Antibody variants against a cyanobacterial holo-[acyl-carrier-protein] synthase

The target is holo-[acyl-carrier-protein] synthase from Cyanobacteriota: MNIYLGTDIVYIPRIQAALDRFGDRFLEKIYTPAEQKDCGQINSQETSIKGKMDRVSCNQLAGRWAAKEAVVKALGTGWRGLRYKDVEVERSDSGAPKVRLHGTAAELASAWGNCQWQLSLSHDGDYCTATAVALCSPHSTAPVGSNSDVTPFSGTGKMPVPQQN

The starting binder is an antibody Fv with heavy and light variable domains: VH: EVTLKESGPALVKPTQTLTLTCTFSGFSLKFYYMDTGWIRQPPGKALEWLANIYIADLKDYNPSLKNRLTISKDTSKNQVVLTMTNMDPVDTATYYCARIFVRGFDVWGQGTMVTVSS VL: DIQMTQSPSSLSASVGDRVTITCLASEDTEEYLAWYQQKPGKAPKLLIYAGTILHSGVPSRFSGSGSGTDYTLTISSLQPEDFATYYCQQLVETPITFGGGTKVEIK

Predicted structure:
Amino acid sequence: MNIYLGTDIVYIPRIQAALDRFGDRFLEKIYTPAEQKDCGQINSQETSIKGKMDRVSCNQLAGRWAAKEAVVKALGTGWRGLRYKDVEVERSDSGAPKVRLHGTAAELASAWGNCQWQLSLSHDGDYCTATAVALCSPHSTAPVGSNSDVTPFSGTGKMPVPQQN
Amino acid sequence: EVTLKESGPALVKPTQTLTLTCTFSGFSLKFYYMDTGWIRQPPGKALEWLANIYIADLKDYNPSLKNRLTISKDTSKNQVVLTMTNMDPVDTATYYCARIFVRGFDVWGQGTMVTVSS
Amino acid sequence: DIQMTQSPSSLSASVGDRVTITCLASEDTEEYLAWYQQKPGKAPKLLIYAGTILHSGVPSRFSGSGSGTDYTLTISSLQPEDFATYYCQQLVETPITFGGGTKVEIK
Repeated sequence: MNIYLGTDIVYIPRIQAALDRFGDRFLEKIYTPAEQKDCGQINSQETSIKGKMDRVSCNQLAGRWAAKEAVVKALGTGWRGLRYKDVEVERSDSGAPKVRLHGTAAELASAWGNCQWQLSLSHDGDYCTATAVALCSPHSTAPVGSNSDVTPFSGTGKMPVPQQN
Repeated sequence: EVTLKESGPALVKPTQTLTLTCTFSGFSLKFYYMDTGWIRQPPGKALEWLANIYIADLKDYNPSLKNRLTISKDTSKNQVVLTMTNMDPVDTATYYCARIFVRGFDVWGQGTMVTVSS
Repeated sequence: DIQMTQSPSSLSASVGDRVTITCLASEDTEEYLAWYQQKPGKAPKLLIYAGTILHSGVPSRFSGSGSGTDYTLTISSLQPEDFATYYCQQLVETPITFGGGTKVEIK
């Protein structure tokens, strides 16, 4: 059982400045359509036209940005070979944030075994914070006592299934 | 405390490609966001903006130079890289990298003088 | 493009004088205006951002005022270390543009 942790702090006005400058290019590069809708007091076409977003939507986008960074820090790779959209922040029925991984991010976490992610977001003033924790159980464990190889044996036993915890 | 340092060739021949690197100290691009720009200054002349690179590799180029400029990040080396093709004597200038903080360039490198000699 | 027009292009003043430098933008800068000081052979230093906010570590004799298209940098009591060239700059839209500079000479 392994624990992985990442945290990030985001200065919200930096998100606003990126929205003002790039509009839809910023939104499409970083956020999934579902994330945009969940934060989406703003239509992507409107952000392109005005280049600005209301404060509530900007805080929510900044929070998800912090969450994406926190998850990637927990993965330990930074953004090399990862897309921001590969780390998706979903809203649960309770309103709590949840992590959904795609693409390369999902492959990296799958290599650790079965992972359960927990995510916590907070903001105060001009800052958002996010903490991401993954609790991972390896896909398989060696059998106790015999330490038998996964090739349990000659013949048709050459397709063994690894034990899991 | 963040510091930036430019490095690259001091002399470039006309038509060659210039590659400049901006290396950060006291800050990690792997773990923190830093938006970065490049600005040049011909001797005795005003500052001229070249390019910015923002989070998620969002990029912005001076339109008069955009066909010649490429900006990129290498977070593993803690660097931002500017490439400028087809150099000409008029491109002789001191080249600066600087951190973008929301509403201005708040931390500058010392600058590197690039001479293009024909 | 947003053009930034500084005036004067140069001035001479004595230590202790009040100095003002103006910057006119061709379009509203939406408070995305900064002032820089540059000494010979050195990189620029940020003095003022958002038109009026003093950057950390900058002496209080520097102040910025104005809004929209008209901005002013003021040095309330000129010191010997203040001789330099001063630039305004907008960060509203591409291309990012600087003013032509104002050279301040002591004496």

Numbering is sequential along each chain and follows no antibody scheme. Binder residues are marked heavy or light, and all others belong to the target.

The site is mostly helical and mixes aromatic side chains (Y11, F22, F26, W65, Y84) with basic ones (R14, R21, R25, K29, K73) and the acids D20 and E69. In the starting design, heavy CDR-H1 reaches from R14 and W65 to the loop around T77, CDR-H2 lies along the stretch from R21 to I30, and CDR-H3 covers Y11 and P13. The light chain meets D20 and R21.

All structures here are predicted, and every verdict on binding is computed from them without any measurement. Each mutant is made from, and compared with, the best design so far, called the reference.

Mutant 1. Heavy D35→I, in CDR-H1, replaces an aspartate that forms a salt bridge with R14. The calculations indicate that the edit disfavors complex formation, so the starting design remains the reference. The mutant cannot be placed reliably on the target, leaving its contacts unknown. Isoleucine has no charge to offer R14, and losing that pairing is the likely cost.

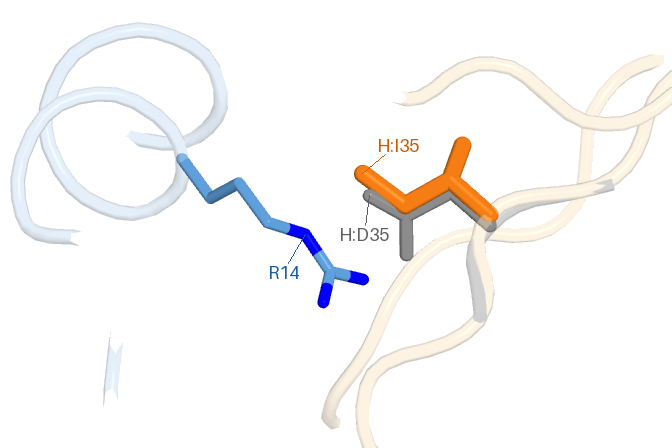
Heavy D35→I beside target R14, with the mutant laid onto the reference pose, the old side chain in gray, the new one in orange and the target in blue. Here and below, any dashes link polar atoms that lie close in one sampled model; the description keeps to bonds found in a majority of the models.

Mutant 2. Heavy I55→V and heavy L58→E both alter CDR-H2, where the isoleucine rests against F26 and W65 and the leucine against F22, R25 and F26. Predicted affinity decreases, and neither edit is kept. No trustworthy arrangement of the complex emerges. Valine may leave a gap, and glutamate puts a charge beside aromatic rings, but the two effects cannot be separated.

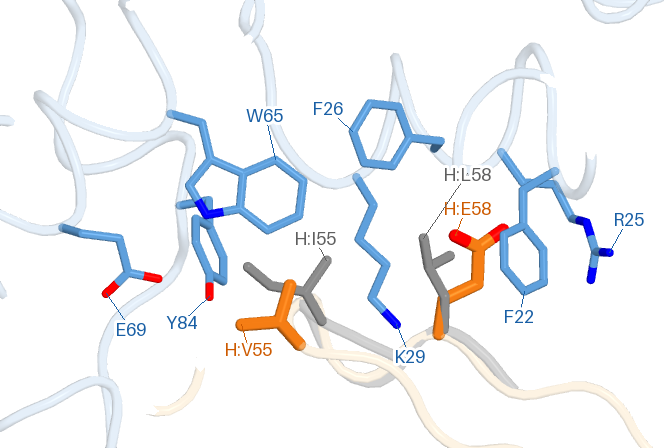
Heavy I55→V and L58→E, laid onto the reference pose, among target residues including F22, R25, F26 and W65.

Mutant 3. Light I96→K changes a CDR-L3 residue that lies against R21. Computed binding is far lower, and the reference stands. The model gives no dependable position for this mutant. A reasonable inference is that lysine and R21 repel each other, whereas isoleucine can sit comfortably along the arginine's hydrocarbon stem.

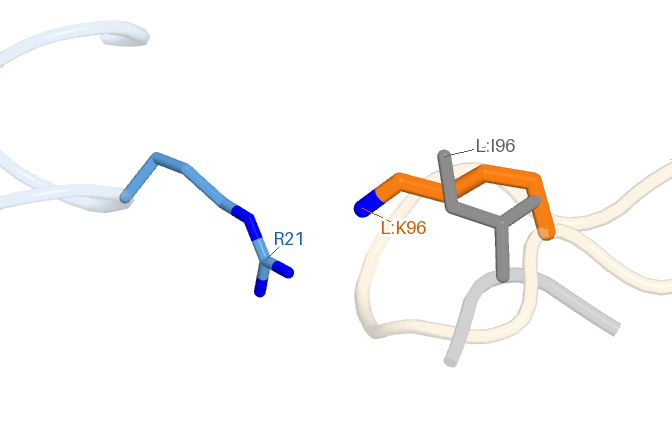
Light I96→K beside target R21.

Mutant 4. Heavy F101→W enlarges a CDR-H3 ring that contacts Y11. Predicted engagement of the target intensifies, and this mutant becomes the reference. Tryptophan keeps the contact with Y11 and also reaches R14. Its broader ring may cover more of the surface, although the R14 contact does not persist in later models, so the explanation is tentative.

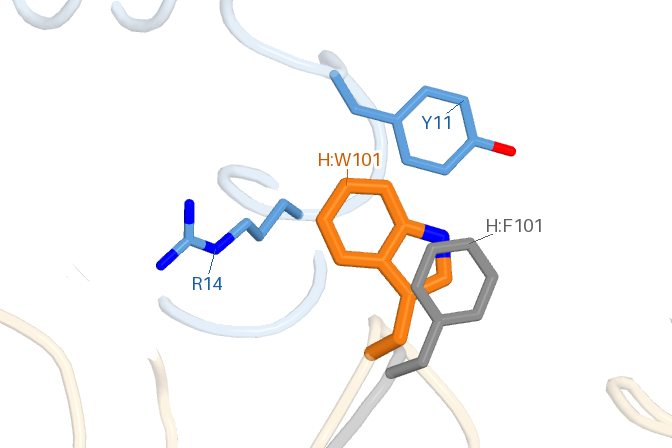
Heavy F101→W with target Y11 and R14.

Mutant 5. Heavy D60→Q neutralizes a CDR-H2 residue that makes a salt bridge with R21 and touches F22. Relative to the reference, the modelled interaction is neither stronger nor weaker, and the edit is set aside. Glutamine lies against both target residues, but the salt bridge goes, as does a hydrogen bond from light T94 to R21. These polar links appear dispensable or offset by the new packing.

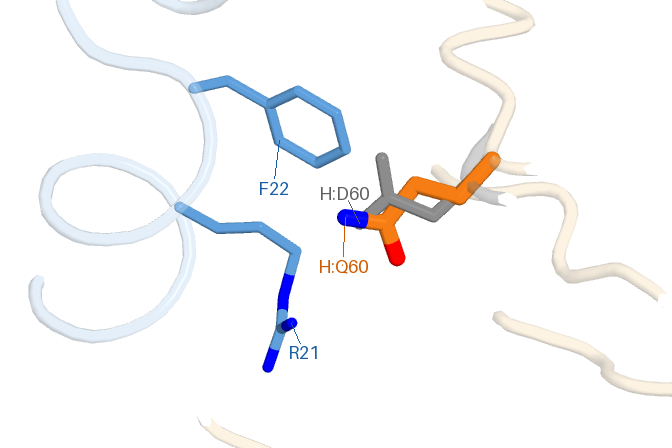
Heavy D60→Q with target R21 and F22.

Mutant 6. Light E93→D shortens a CDR-L3 acid that only grazes R21. The calculations indicate that the edit is neutral toward complex formation, so the reference is unchanged. Aspartate is just as marginal, which probably explains why the length matters little.

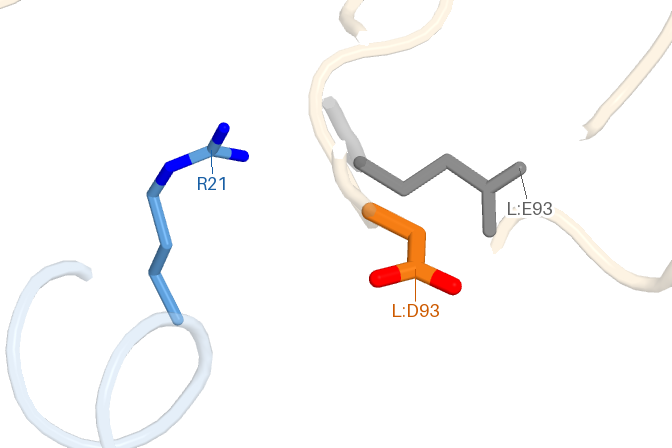
Light E93→D near target R21.

Mutant 7. Heavy Y32→A removes a CDR-H1 ring that leans on K73, while light T94→L removes a CDR-L3 hydroxyl from a residue hydrogen-bonded to R21. Expected affinity decreases, and both edits are dropped. The binder shifts, with alanine just brushing E69 and leucine scarcely reaching R21. Heavy K30 leaves T77 and comes close to the similarly charged K73, heavy F31 loses G76, and heavy A56 loses its packing against K29. The rearrangement may account for the decline, but neither edit can be singled out.

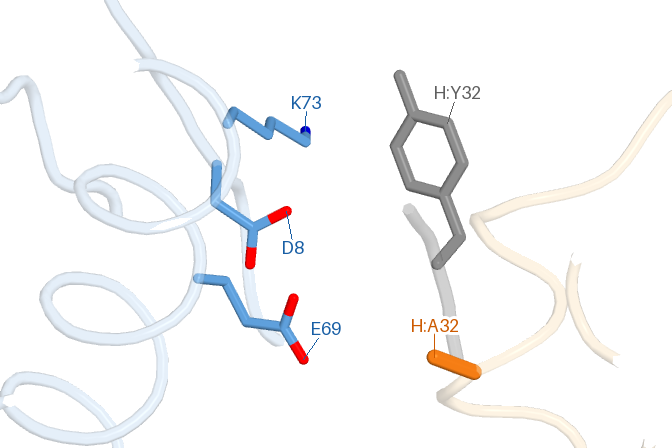
Heavy Y32→A with target D8, E69 and K73.

Mutant 8. Heavy Y33→Q changes a CDR-H1 residue that, in the current reference, holds R14 through a backbone hydrogen bond. Predicted binding is higher, and the edit is carried forward. Glutamine retains that bond, settles against W65 and forms a hydrogen bond with Y84. It may fit this spot more easily than the long, rigid, hydroxyl-tipped tyrosine, though this comparison cannot show whether the new bond matters.

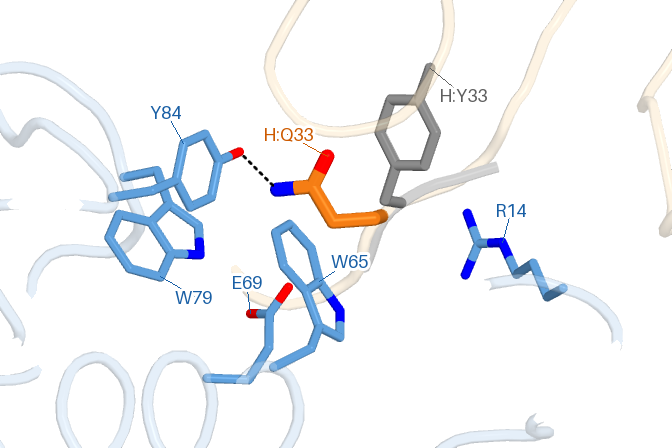
Heavy Y33→Q among target R14, W65, E69, W79 and Y84.

Mutant 9. Heavy K59→D reverses the charge of a CDR-H2 residue in glancing contact with F22 and R25. Modelled engagement persists essentially unchanged, and lysine stays. Aspartate gains both a backbone hydrogen bond and a salt bridge with R25. At an interface edge, such bonds may do little more than replace bonds to water.

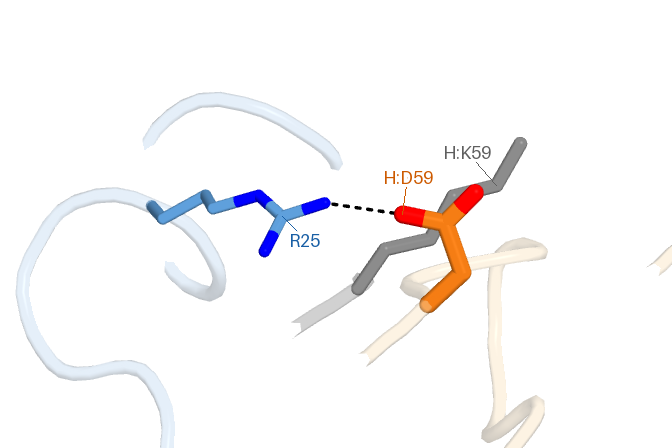
Heavy K59→D beside target R25.

Mutant 10. Heavy W101→D puts a small acid in place of the ring resting on Y11. The predicted interaction is neither stronger nor weaker than that of the reference, which keeps its tryptophan. Aspartate finds no lasting partner, the binder shifts, and light Y32 loses its hydrogen bond to D20. The contacts do not explain why this is tolerated, and the result cautions against reading mutant 4 as a simple need for a large ring.

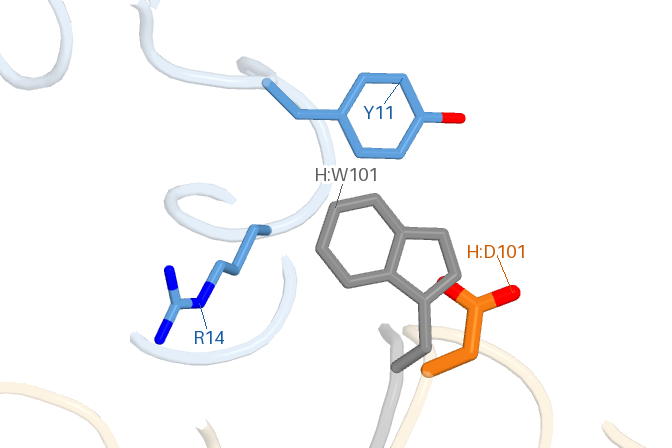
Heavy W101→D with target Y11 and R14.

Mutant 11. Heavy Y54→E and light Y32→K exchange tyrosines for charged residues. The heavy tyrosine, in CDR-H2, hydrogen-bonds to R21 and lies against R21 and F22, while the light one, in CDR-L1, hydrogen-bonds to D20. The calculations indicate that the pair favors complex formation, and both edits join the reference. Heavy E54 keeps the packing and forms a salt bridge with R21, and light K32 forms one with D20. Heavy D60 switches its salt bridge from R21 to R25, and light T94 loses its bond to R21. Matching the adjacent, opposite charges of D20 and R21 plausibly helps, but the credit belongs to the edits jointly.

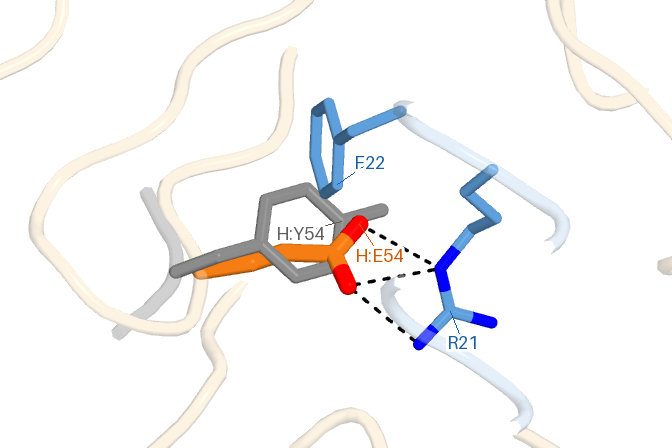
Heavy Y54→E with target R21 and F22.

Mutant 12. Heavy K59→H alters a residue that now makes a backbone hydrogen bond with R25. Computed affinity is maintained, and the edit is not adopted. Histidine makes the same bond, as one would expect of a main-chain contact. Together with mutant 9, this suggests that the side chain here matters little.

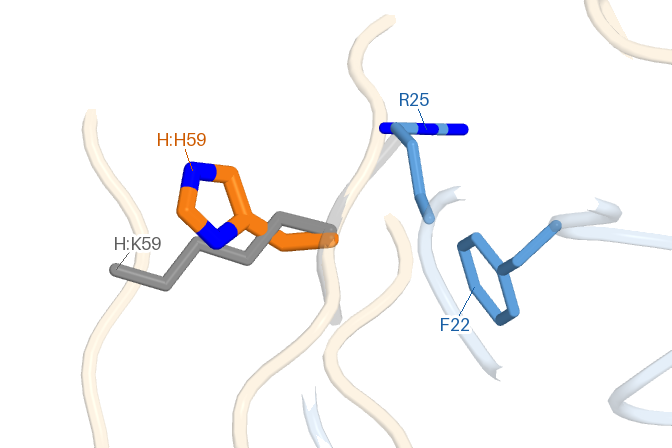
Heavy K59→H with target F22 and R25.

Mutant 13. Heavy I55→W enlarges the side chain that sits against F26 and W65. Predicted binding is much lower, and isoleucine is retained. Tryptophan touches R14 and I15 as well as F26 and W65, and light K32 gains packing with D20, but heavy V102 loses contact with R14. The ring probably crowds a space suited to isoleucine and disturbs the surroundings of R14. Touching more residues need not mean fitting better.

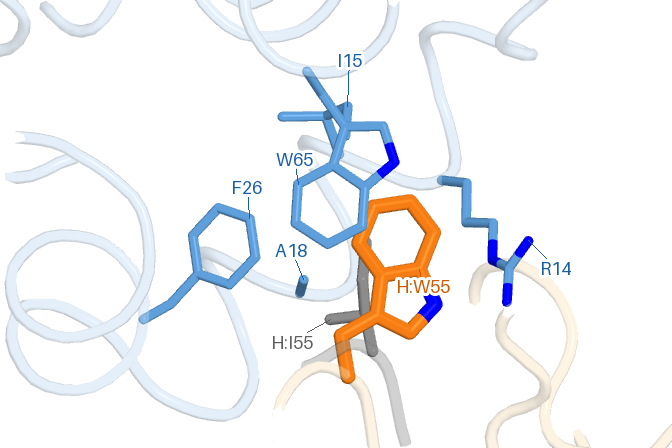
Heavy I55→W among target R14, I15, A18, F26 and W65.

Mutant 14. Heavy Q33→F replaces the glutamine that contacts W65, hydrogen-bonds to Y84 and has a backbone bond with R14. Expected engagement is about unchanged, and glutamine remains. Phenylalanine keeps only the W65 contact, so the hydrogen bonds seem replaceable. Because a ring is tolerated, tyrosine's disadvantage in mutant 8 may lie in its hydroxyl, although the surrounding design has changed since then.

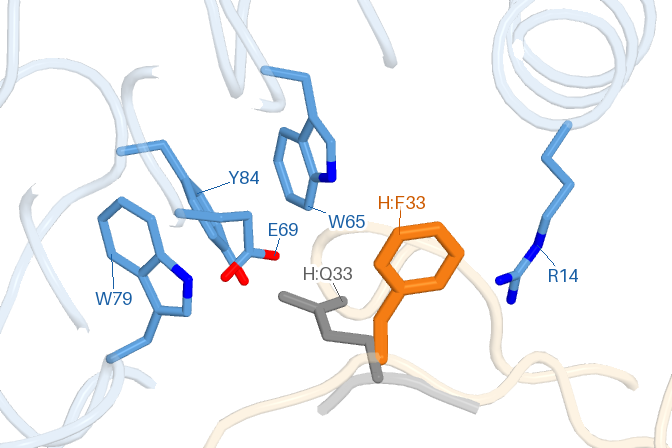
Heavy Q33→F among target R14, W65, E69, W79 and Y84.

Mutant 15. Heavy Y32→S trims a tyrosine that, in this reference, merely skims K73 and N165. The edit makes the modelled interaction neither stronger nor weaker and is left behind. Serine stays in faint contact with K73. The ring seems unnecessary here, which casts some suspicion on light T94→L in mutant 7, but a different substitution in a different background cannot settle that.

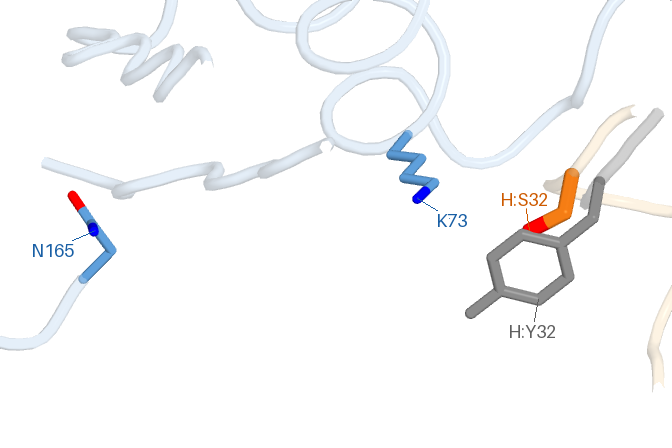
Heavy Y32→S with target K73 and N165.

Mutant 16. Heavy R103→E reverses the charge of a CDR-H3 residue that hydrogen-bonds to Y11. The calculations indicate that the edit favors complex formation, and this mutant becomes the reference. Glutamate gives up the Y11 bond and sits near the likewise negative D20, while neighboring heavy V102 gains a backbone hydrogen bond to R21. The glutamate's own contacts do not explain the gain. The new backbone bond, or reduced positive charge facing a basic site, may outweigh the local repulsion.

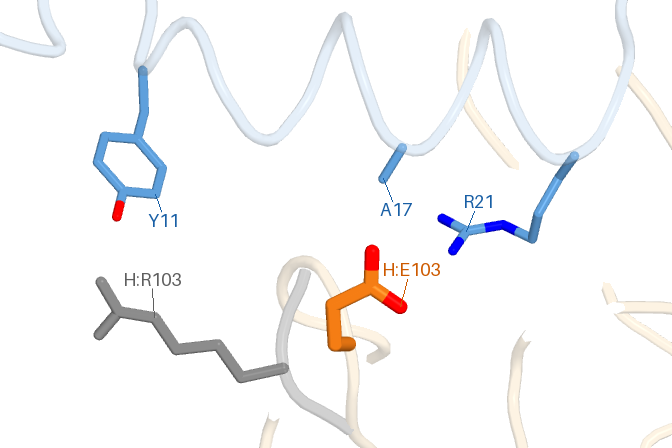
Heavy R103→E with target Y11, A17 and R21.

Mutant 16 is the best design of the series, with predicted binding far better than that of the start. It carries heavy Y33→Q, heavy Y54→E, heavy F101→W, heavy R103→E and light Y32→K.

Its sequence is: VH: EVTLKESGPALVKPTQTLTLTCTFSGFSLKFYQMDTGWIRQPPGKALEWLANIEIADLKDYNPSLKNRLTISKDTSKNQVVLTMTNMDPVDTATYYCARIWVEGFDVWGQGTMVTVSS VL: DIQMTQSPSSLSASVGDRVTITCLASEDTEEKLAWYQQKPGKAPKLLIYAGTILHSGVPSRFSGSGSGTDYTLTISSLQPEDFATYYCQQLVETPITFGGGTKVEIK

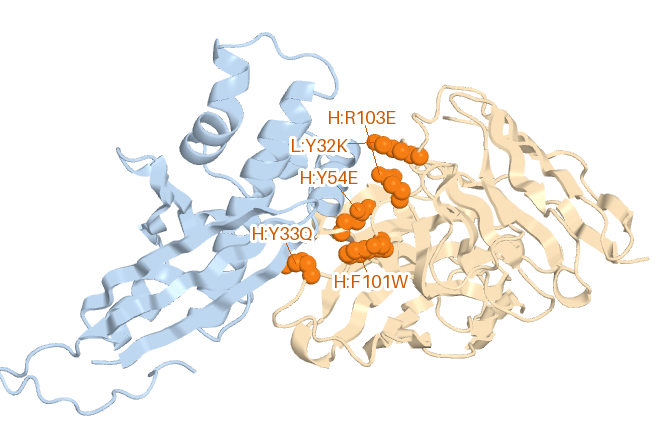
The whole final complex, with the target in pale blue, the binder in pale orange and the side chains that differ from the start as orange spheres.

Against this target, the predictions favor a snug hydrophobic patch flanked by matched charges. Medium-sized aliphatic side chains at heavy 55 and 58 suit the surface formed by F22, F26 and W65. An acid at heavy 35 pairs with R14, and an acid at heavy 54 together with lysine at light 32 complements R21 and D20. At heavy 33, beside W65, glutamine is preferred to tyrosine, and phenylalanine does about as well as glutamine. In CDR-H3, glutamate is preferred to arginine at heavy 103 and tryptophan to phenylalanine at heavy 101, though aspartate is tolerated there too. The single edits tried at heavy 32, 59 and 60 and at light 93 make little difference, even when they add or remove a salt bridge.

The predictions argue most strongly against a bulky ring at heavy 55 and a positive charge at light 96, next to R21. They also disfavor replacing the acid at heavy 35 with a hydrophobic residue, shortening heavy 55 while putting an acid at heavy 58, and combining alanine at heavy 32 with leucine at light 94.